User: How can a nanobody grip a surface where oily side chains lie among acids and bases, covering the former without stranding a charge? The target is regulator of nucleoside diphosphate kinase from Algoriphagus.

Target sequence: MKLQLKESDYLIIRSLITNSKTQIPLNEKLKLEEEIQKSRIIKDRNFPPDVVCLGCRVEILDLNSMIKNTLIIVLPEEARIKEQKVSLFAPLAIALLGEKEGQIIQWKVQRGTLRLKIIKVEQAVD

Starting nanobody: DVQLVESGGGSVQAGGSLRLSCAASGRTSSILLFAWFRQAPGKEREFVVAINRRNGGASYADSVKGRFTISVDNAKDTVYLQMNSLKPEDTAVYYCAAIGRRRRSYGYRAYWGLGTQVTVSS

Expert: It has to match a patchwork. Initially, binder I99 rests on target S8, L11 and I12, and binder Y108 on target I12, L54, L75 and E78. Binder R101 and R102 form salt bridges with target E78 and D126. Numbering runs sequentially along each chain, without an antibody scheme. All structures and binding effects here are computed, not measured.

User: True or false: G57→I with A110→E makes the nanobody a weaker predicted binder.

Expert: True, far weaker. Originally, G57 in CDR2 grazes target N19 and K21, and A110 in CDR3 sits against target S8. The variant has no reliable pose, and this pair alone cannot show which mutation is responsible.

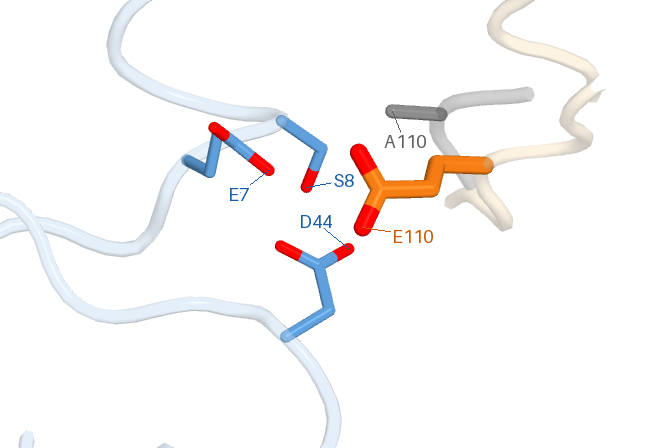
A110→E near target E7, S8 and D44, with the old side chain gray, the new one orange and target residues blue. Each close-up shows one of several predicted models, with close polar atoms joined by dashes; a bond that most other predictions lack is treated as absent in the text.

User: Does A110→E by itself improve or worsen predicted binding?

Expert: It improves it, making this the current lead. Position 110 leaves target S8 to pack against E7 and D44, despite their like charges. Binder L32 and L33 gain hydrophobic contacts on the target's L11/I12 helix, while binder A50, S59 and Y108 lose some contacts. The new packing may outweigh the repulsion. This also implicates G57→I in the previous loss.

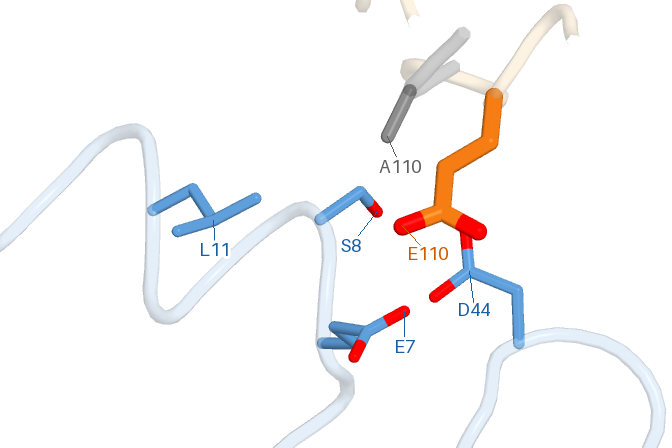
A110→E with target E7, S8, L11 and D44.

User: I only have budget for predicted improvements. Does S105→T qualify?

Expert: It doesn't; predicted binding goes down. S105 in CDR3 packs against target A124, whereas threonine only brushes A124 and V125. That looser contact may explain the drop in this setting.

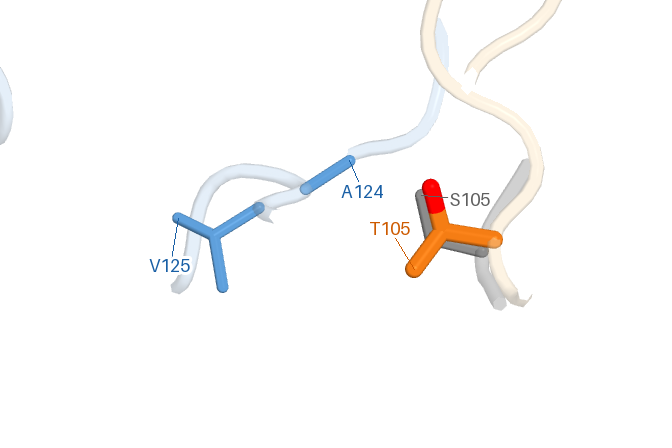
S105→T beside target A124 and V125.

User: Is I99→P with Y108→W a predicted gain in affinity?

Expert: No, modelled affinity falls sharply, and no dependable pose emerges. In the current lead, these CDR3 residues cover target S8, L11, I12, L54 and L75, and Y108's backbone hydrogen-bonds to target K6. Proline could distort the loop, or tryptophan could be too bulky.

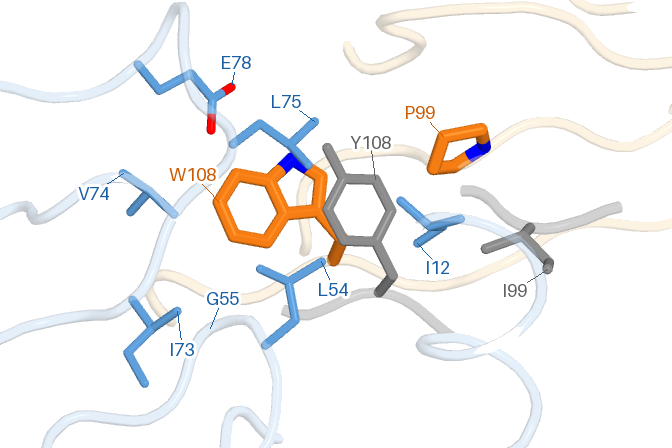
Y108→W and I99→P, with target I12, L54, L75 and E78 among the residues drawn.

User: Is S59→A bad news for predicted binding?

Expert: Yes, very bad. S59 in CDR2 lies against target R14, and the alanine variant cannot be placed with confidence. Only a hydroxyl is removed, and that one packing contact doesn't explain so large a loss.

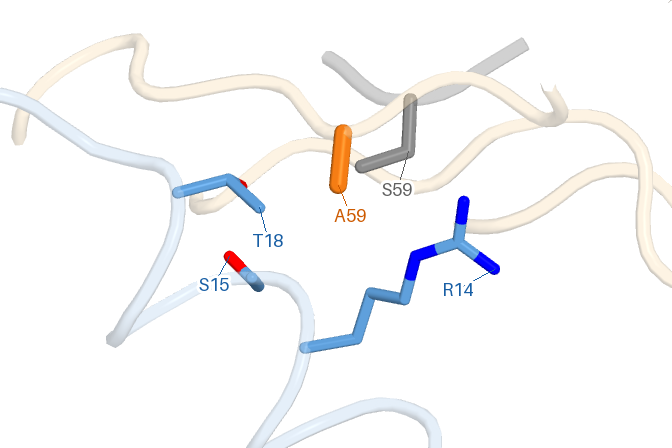
S59→A near target R14, S15 and T18.

User: True or false: L32→Y weakens predicted binding.

Expert: False, it strengthens it, and the current lead now carries Y32 and E110. Leucine at this CDR1 position touches target I12; tyrosine keeps that contact and reaches target L75. Spanning both hydrophobic residues plausibly helps, though it may not be the whole explanation.

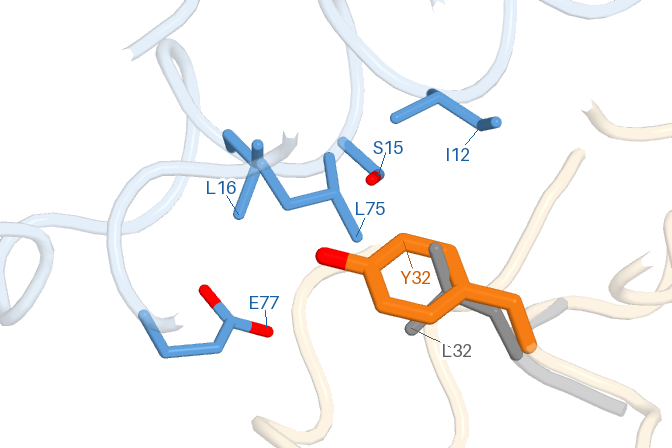
L32→Y with target I12, S15, L16, L75 and E77.

User: Does Y106→R improve or worsen modelled binding?

Expert: It worsens it greatly. Y106 in CDR3 lies across target I72, V74, E78 and K85, hydrogen-bonding to K85. Arginine keeps only I72, adding a salt bridge to target E122 and hydrogen bonds to the backbone of G55 and E122. Binder N52 and S105 also lose their contacts with target S15 and A124. The new polar links apparently cannot replace the ring's broad coverage.

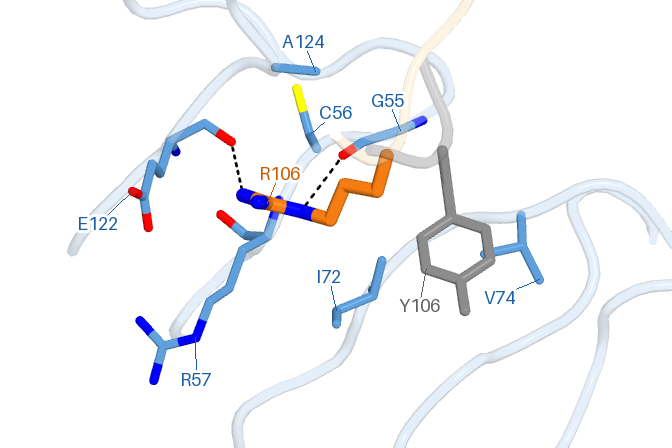
Y106→R among target residues including G55, I72, V74 and E122.

User: Does Y32→F earn a place in my budget?

Expert: No, predicted binding drops steeply, with no trustworthy pose. Phenylalanine retains the ring that meets target I12 and L75, so the hydroxyl seems to matter. Yet Y32 shows no hydrogen bond to the target, and leucine is tolerated there, so the contacts leave this unexplained.

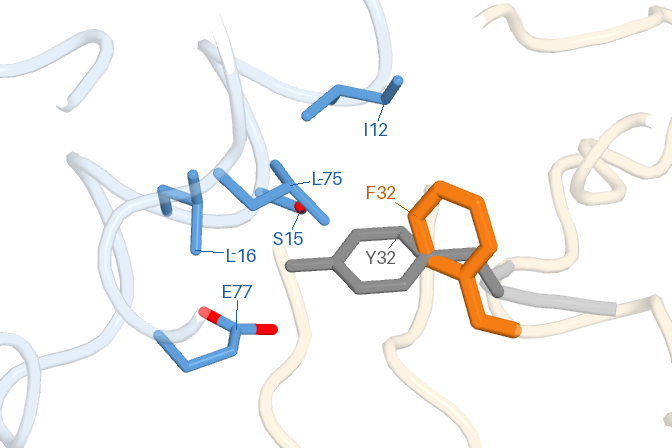
Y32→F near target I12, L16 and L75.

User: Is Y108→R a gain-of-affinity mutation in the predictions?

Expert: No, it greatly reduces predicted affinity. Arginine still packs on target I12, L54 and L75 and adds a salt bridge to E78, but the backbone hydrogen bond to target K6 disappears. Elsewhere, binder S59 gains a hydrogen bond to target R14, while binder R102 and E110 lose packing. A flexible, charged side chain probably suits this oily patch less well than tyrosine's ring.

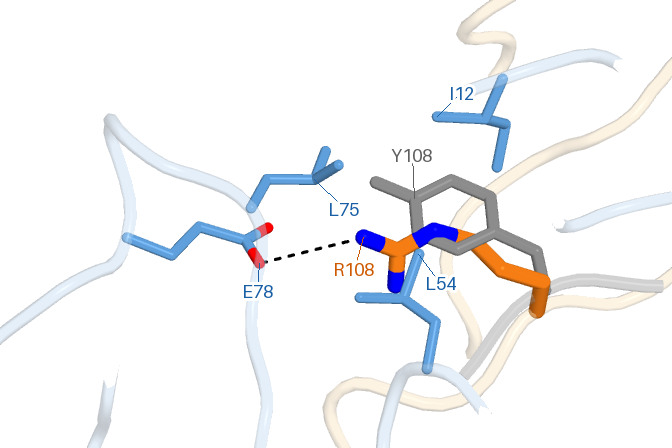
Y108→R with target I12, L54, L75 and E78.

User: Is Y32→V with S105→G bad news for computed binding?

Expert: Yes, it is predicted to be much weaker. Valine has no lasting target contact where tyrosine spans I12 and L75, and glycine loosens the packing on target A124. Binder N52 also loses its hydrogen bond to target S15, and binder Y106 its packing on E78. Both side chains shrink, and either could be costly.

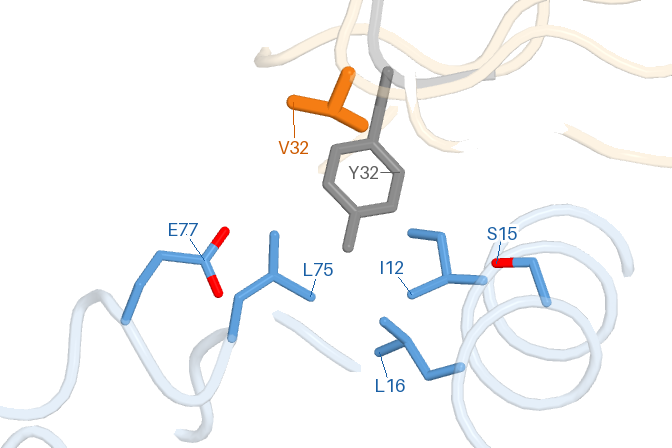
Y32→V near target I12, S15 and L75.

User: True or false: A35→D with G56→E weakens predicted binding.

Expert: True, by a wide margin, and the pose becomes uncertain. Neither A35 in CDR1 nor G56 in CDR2 steadily touches the target, so lost contacts don't explain it. Aspartate might bury a charge, or glutamate might restrict a turn.

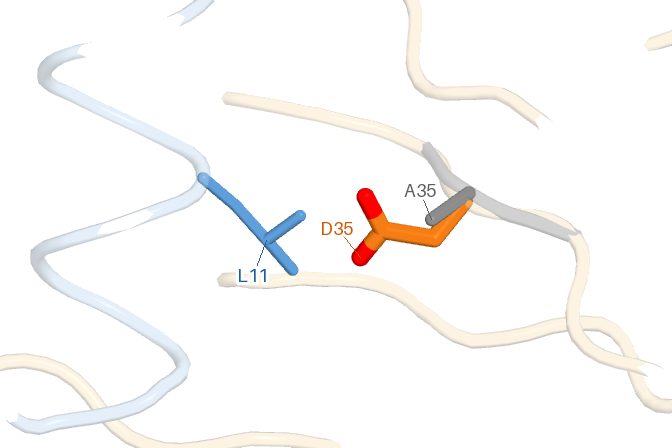
A35→D near target L11, with the variant laid onto the earlier design's pose.

User: Do L33→F and Y108→N together improve or worsen predicted binding?

Expert: They worsen it severely, leaving no convincing pose. In the current lead, L33 in CDR1 covers target L11 and I12, and Y108 covers I12, L54 and L75. Phenylalanine may crowd the helix, while small, polar asparagine may leave the oily patch uncovered.

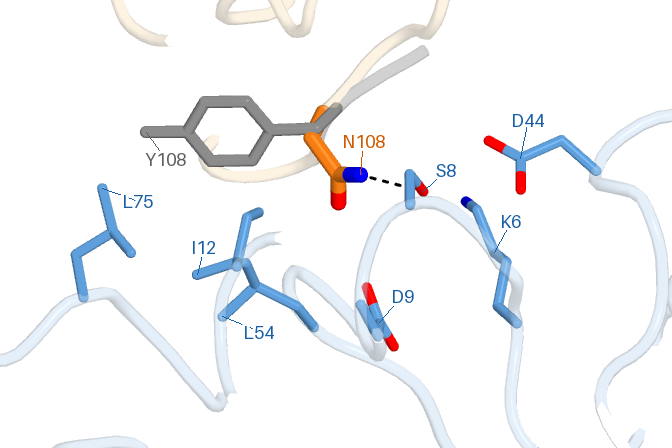
Y108→N near target residues including K6, I12, L54 and L75.

User: Would Y32→P with G56→D qualify for my budget?

Expert: It wouldn't; predicted binding plunges and no pose is credible. Proline removes the ring that spans target I12 and L75 and constrains CDR1. G56 has no steady contact to lose, though aspartate could alter CDR2. Their effects cannot be separated.

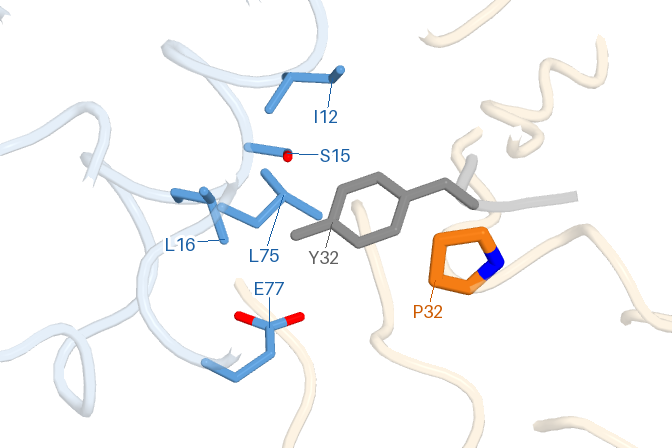
Y32→P beside target I12, L16 and L75.

User: Does Y32→T with L33→P give a predicted gain in affinity?

Expert: No, a large predicted loss, without a settled pose. The original neighbours jointly cover target L11, I12 and L75. Threonine and proline offer less hydrophobic reach, and proline may also reshape the loop.

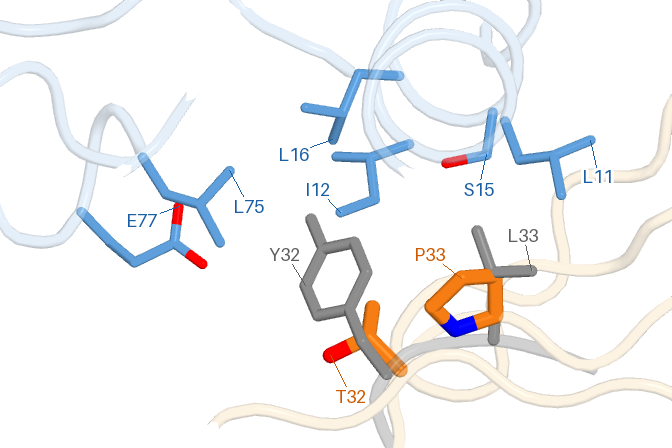
Y32→T and L33→P near target L11, I12 and L75, with the variant laid onto the earlier design's pose.

User: Is R104→G with S105→T bad news for modelled binding?

Expert: No, it's good news in the predictions, and both join Y32 and E110 in the current lead. Position 104 in CDR3 has no steady target contact before or after, and T105 packs on target A124 as serine does. Since S105→T alone hurts an earlier lead, context seems to matter. Glycine may let the loop accommodate threonine, but R104→G is not isolated, and the contacts don't explain the gain.

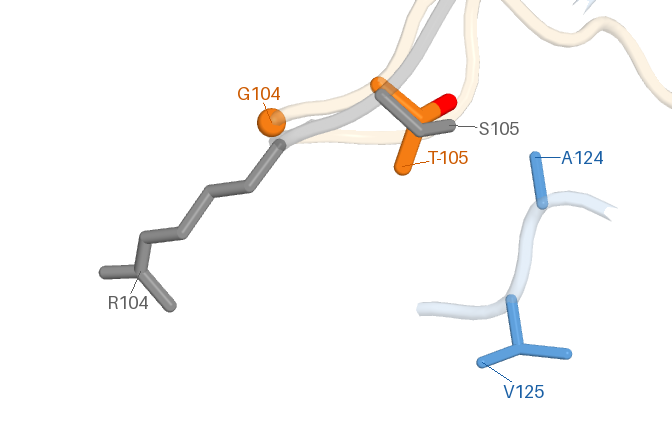
R104→G and S105→T by target A124 and V125.

User: True or false: Y32→I with L33→F weakens predicted binding.

Expert: True, it becomes far weaker, with no reliable placement. Both replacements are hydrophobic, so oiliness alone seems insufficient to reproduce the fit of Y32 and L33 on target L11, I12 and L75. Either change in shape could be responsible.

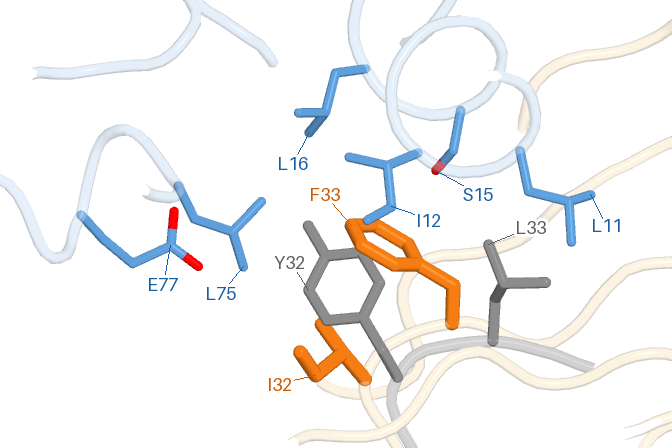
Y32→I and L33→F with target L11, I12 and L75.

User: Does Y108→Q improve or worsen computed binding?

Expert: It worsens the prediction drastically, and no firm pose remains. Glutamine puts a flexible, polar amide where tyrosine covers target I12, L54 and L75. As with arginine, losing the ring is the likely cost.

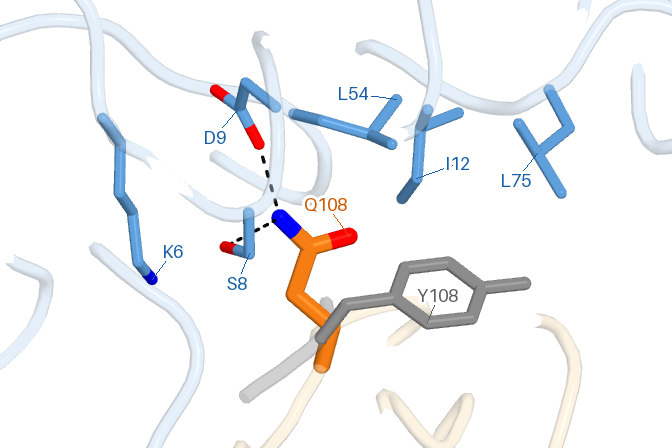
Y108→Q near target K6, I12, L54 and L75.

User: Is N55→L with Y108→F worth my budget?

Expert: It qualifies; predicted binding goes up, and both enter the current lead. F108 keeps the packing on target I12, L54 and L75 and the backbone hydrogen bond to K6, so the hydroxyl appears dispensable. In CDR2, L55 trades asparagine's hydrogen bond to target N19 for packing there, and its backbone bonds to target K21. Binder G56 gains a backbone hydrogen bond to target N19, while binder Y60 loses one to R14. Neither mutation can be credited alone.

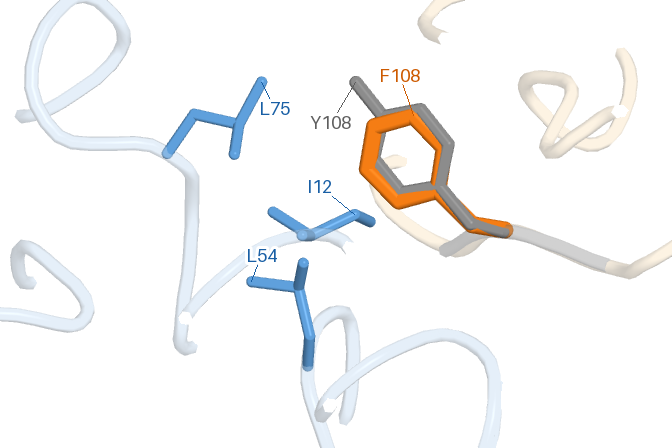
Y108→F against target I12, L54 and L75.

User: Which design comes out best, and what does this target want?

Expert: The best carries L32→Y, N55→L, R104→G, S105→T, Y108→F and A110→E. It is predicted to bind far better than the start, with a confidently modelled interface.

Final nanobody: DVQLVESGGGSVQAGGSLRLSCAASGRTSSIYLFAWFRQAPGKEREFVVAINRRLGGASYADSVKGRFTISVDNAKDTVYLQMNSLKPEDTAVYYCAAIGRRRGTYGFREYWGLGTQVTVSS

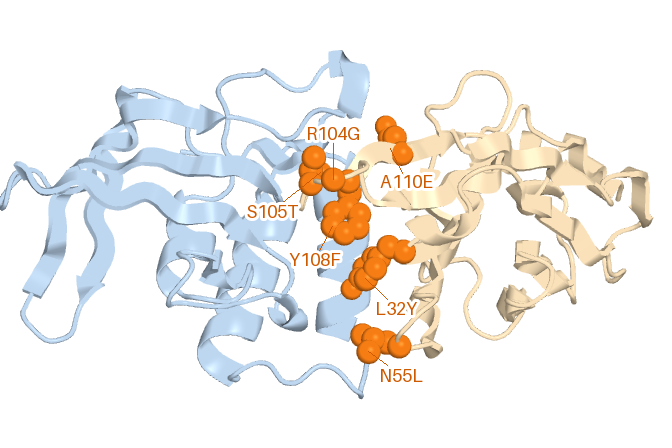
The final complex, with the target pale blue, the binder pale orange and side chains that differ from the start as orange spheres.

The predictions favor close hydrophobic coverage of target L11, I12, L54 and L75: tyrosine specifically at binder 32, phenylalanine or tyrosine at 108, and leucine and isoleucine retained at 33 and 99, although those two are only varied in pairs. Binder Y106 provides a second aromatic contact over target I72, V74 and K85.

Around that core, the favored design pairs binder R54, R101 and R102 with target E77, E78 and D126. It keeps serine at binder 59 beside target R14 and glutamate at 110, despite the neighbouring acids. Binder L55 with F108, and G104 with T105, are supported only as pairs.

The predictions argue against exchanging the binder's rings at 106 or 108 for arginine, even for a salt bridge, or putting an amide at 108. Bulk at binder 57 also looks risky, as, less certainly, do prolines at 32, 33 or 99 and acids at 35 or 56.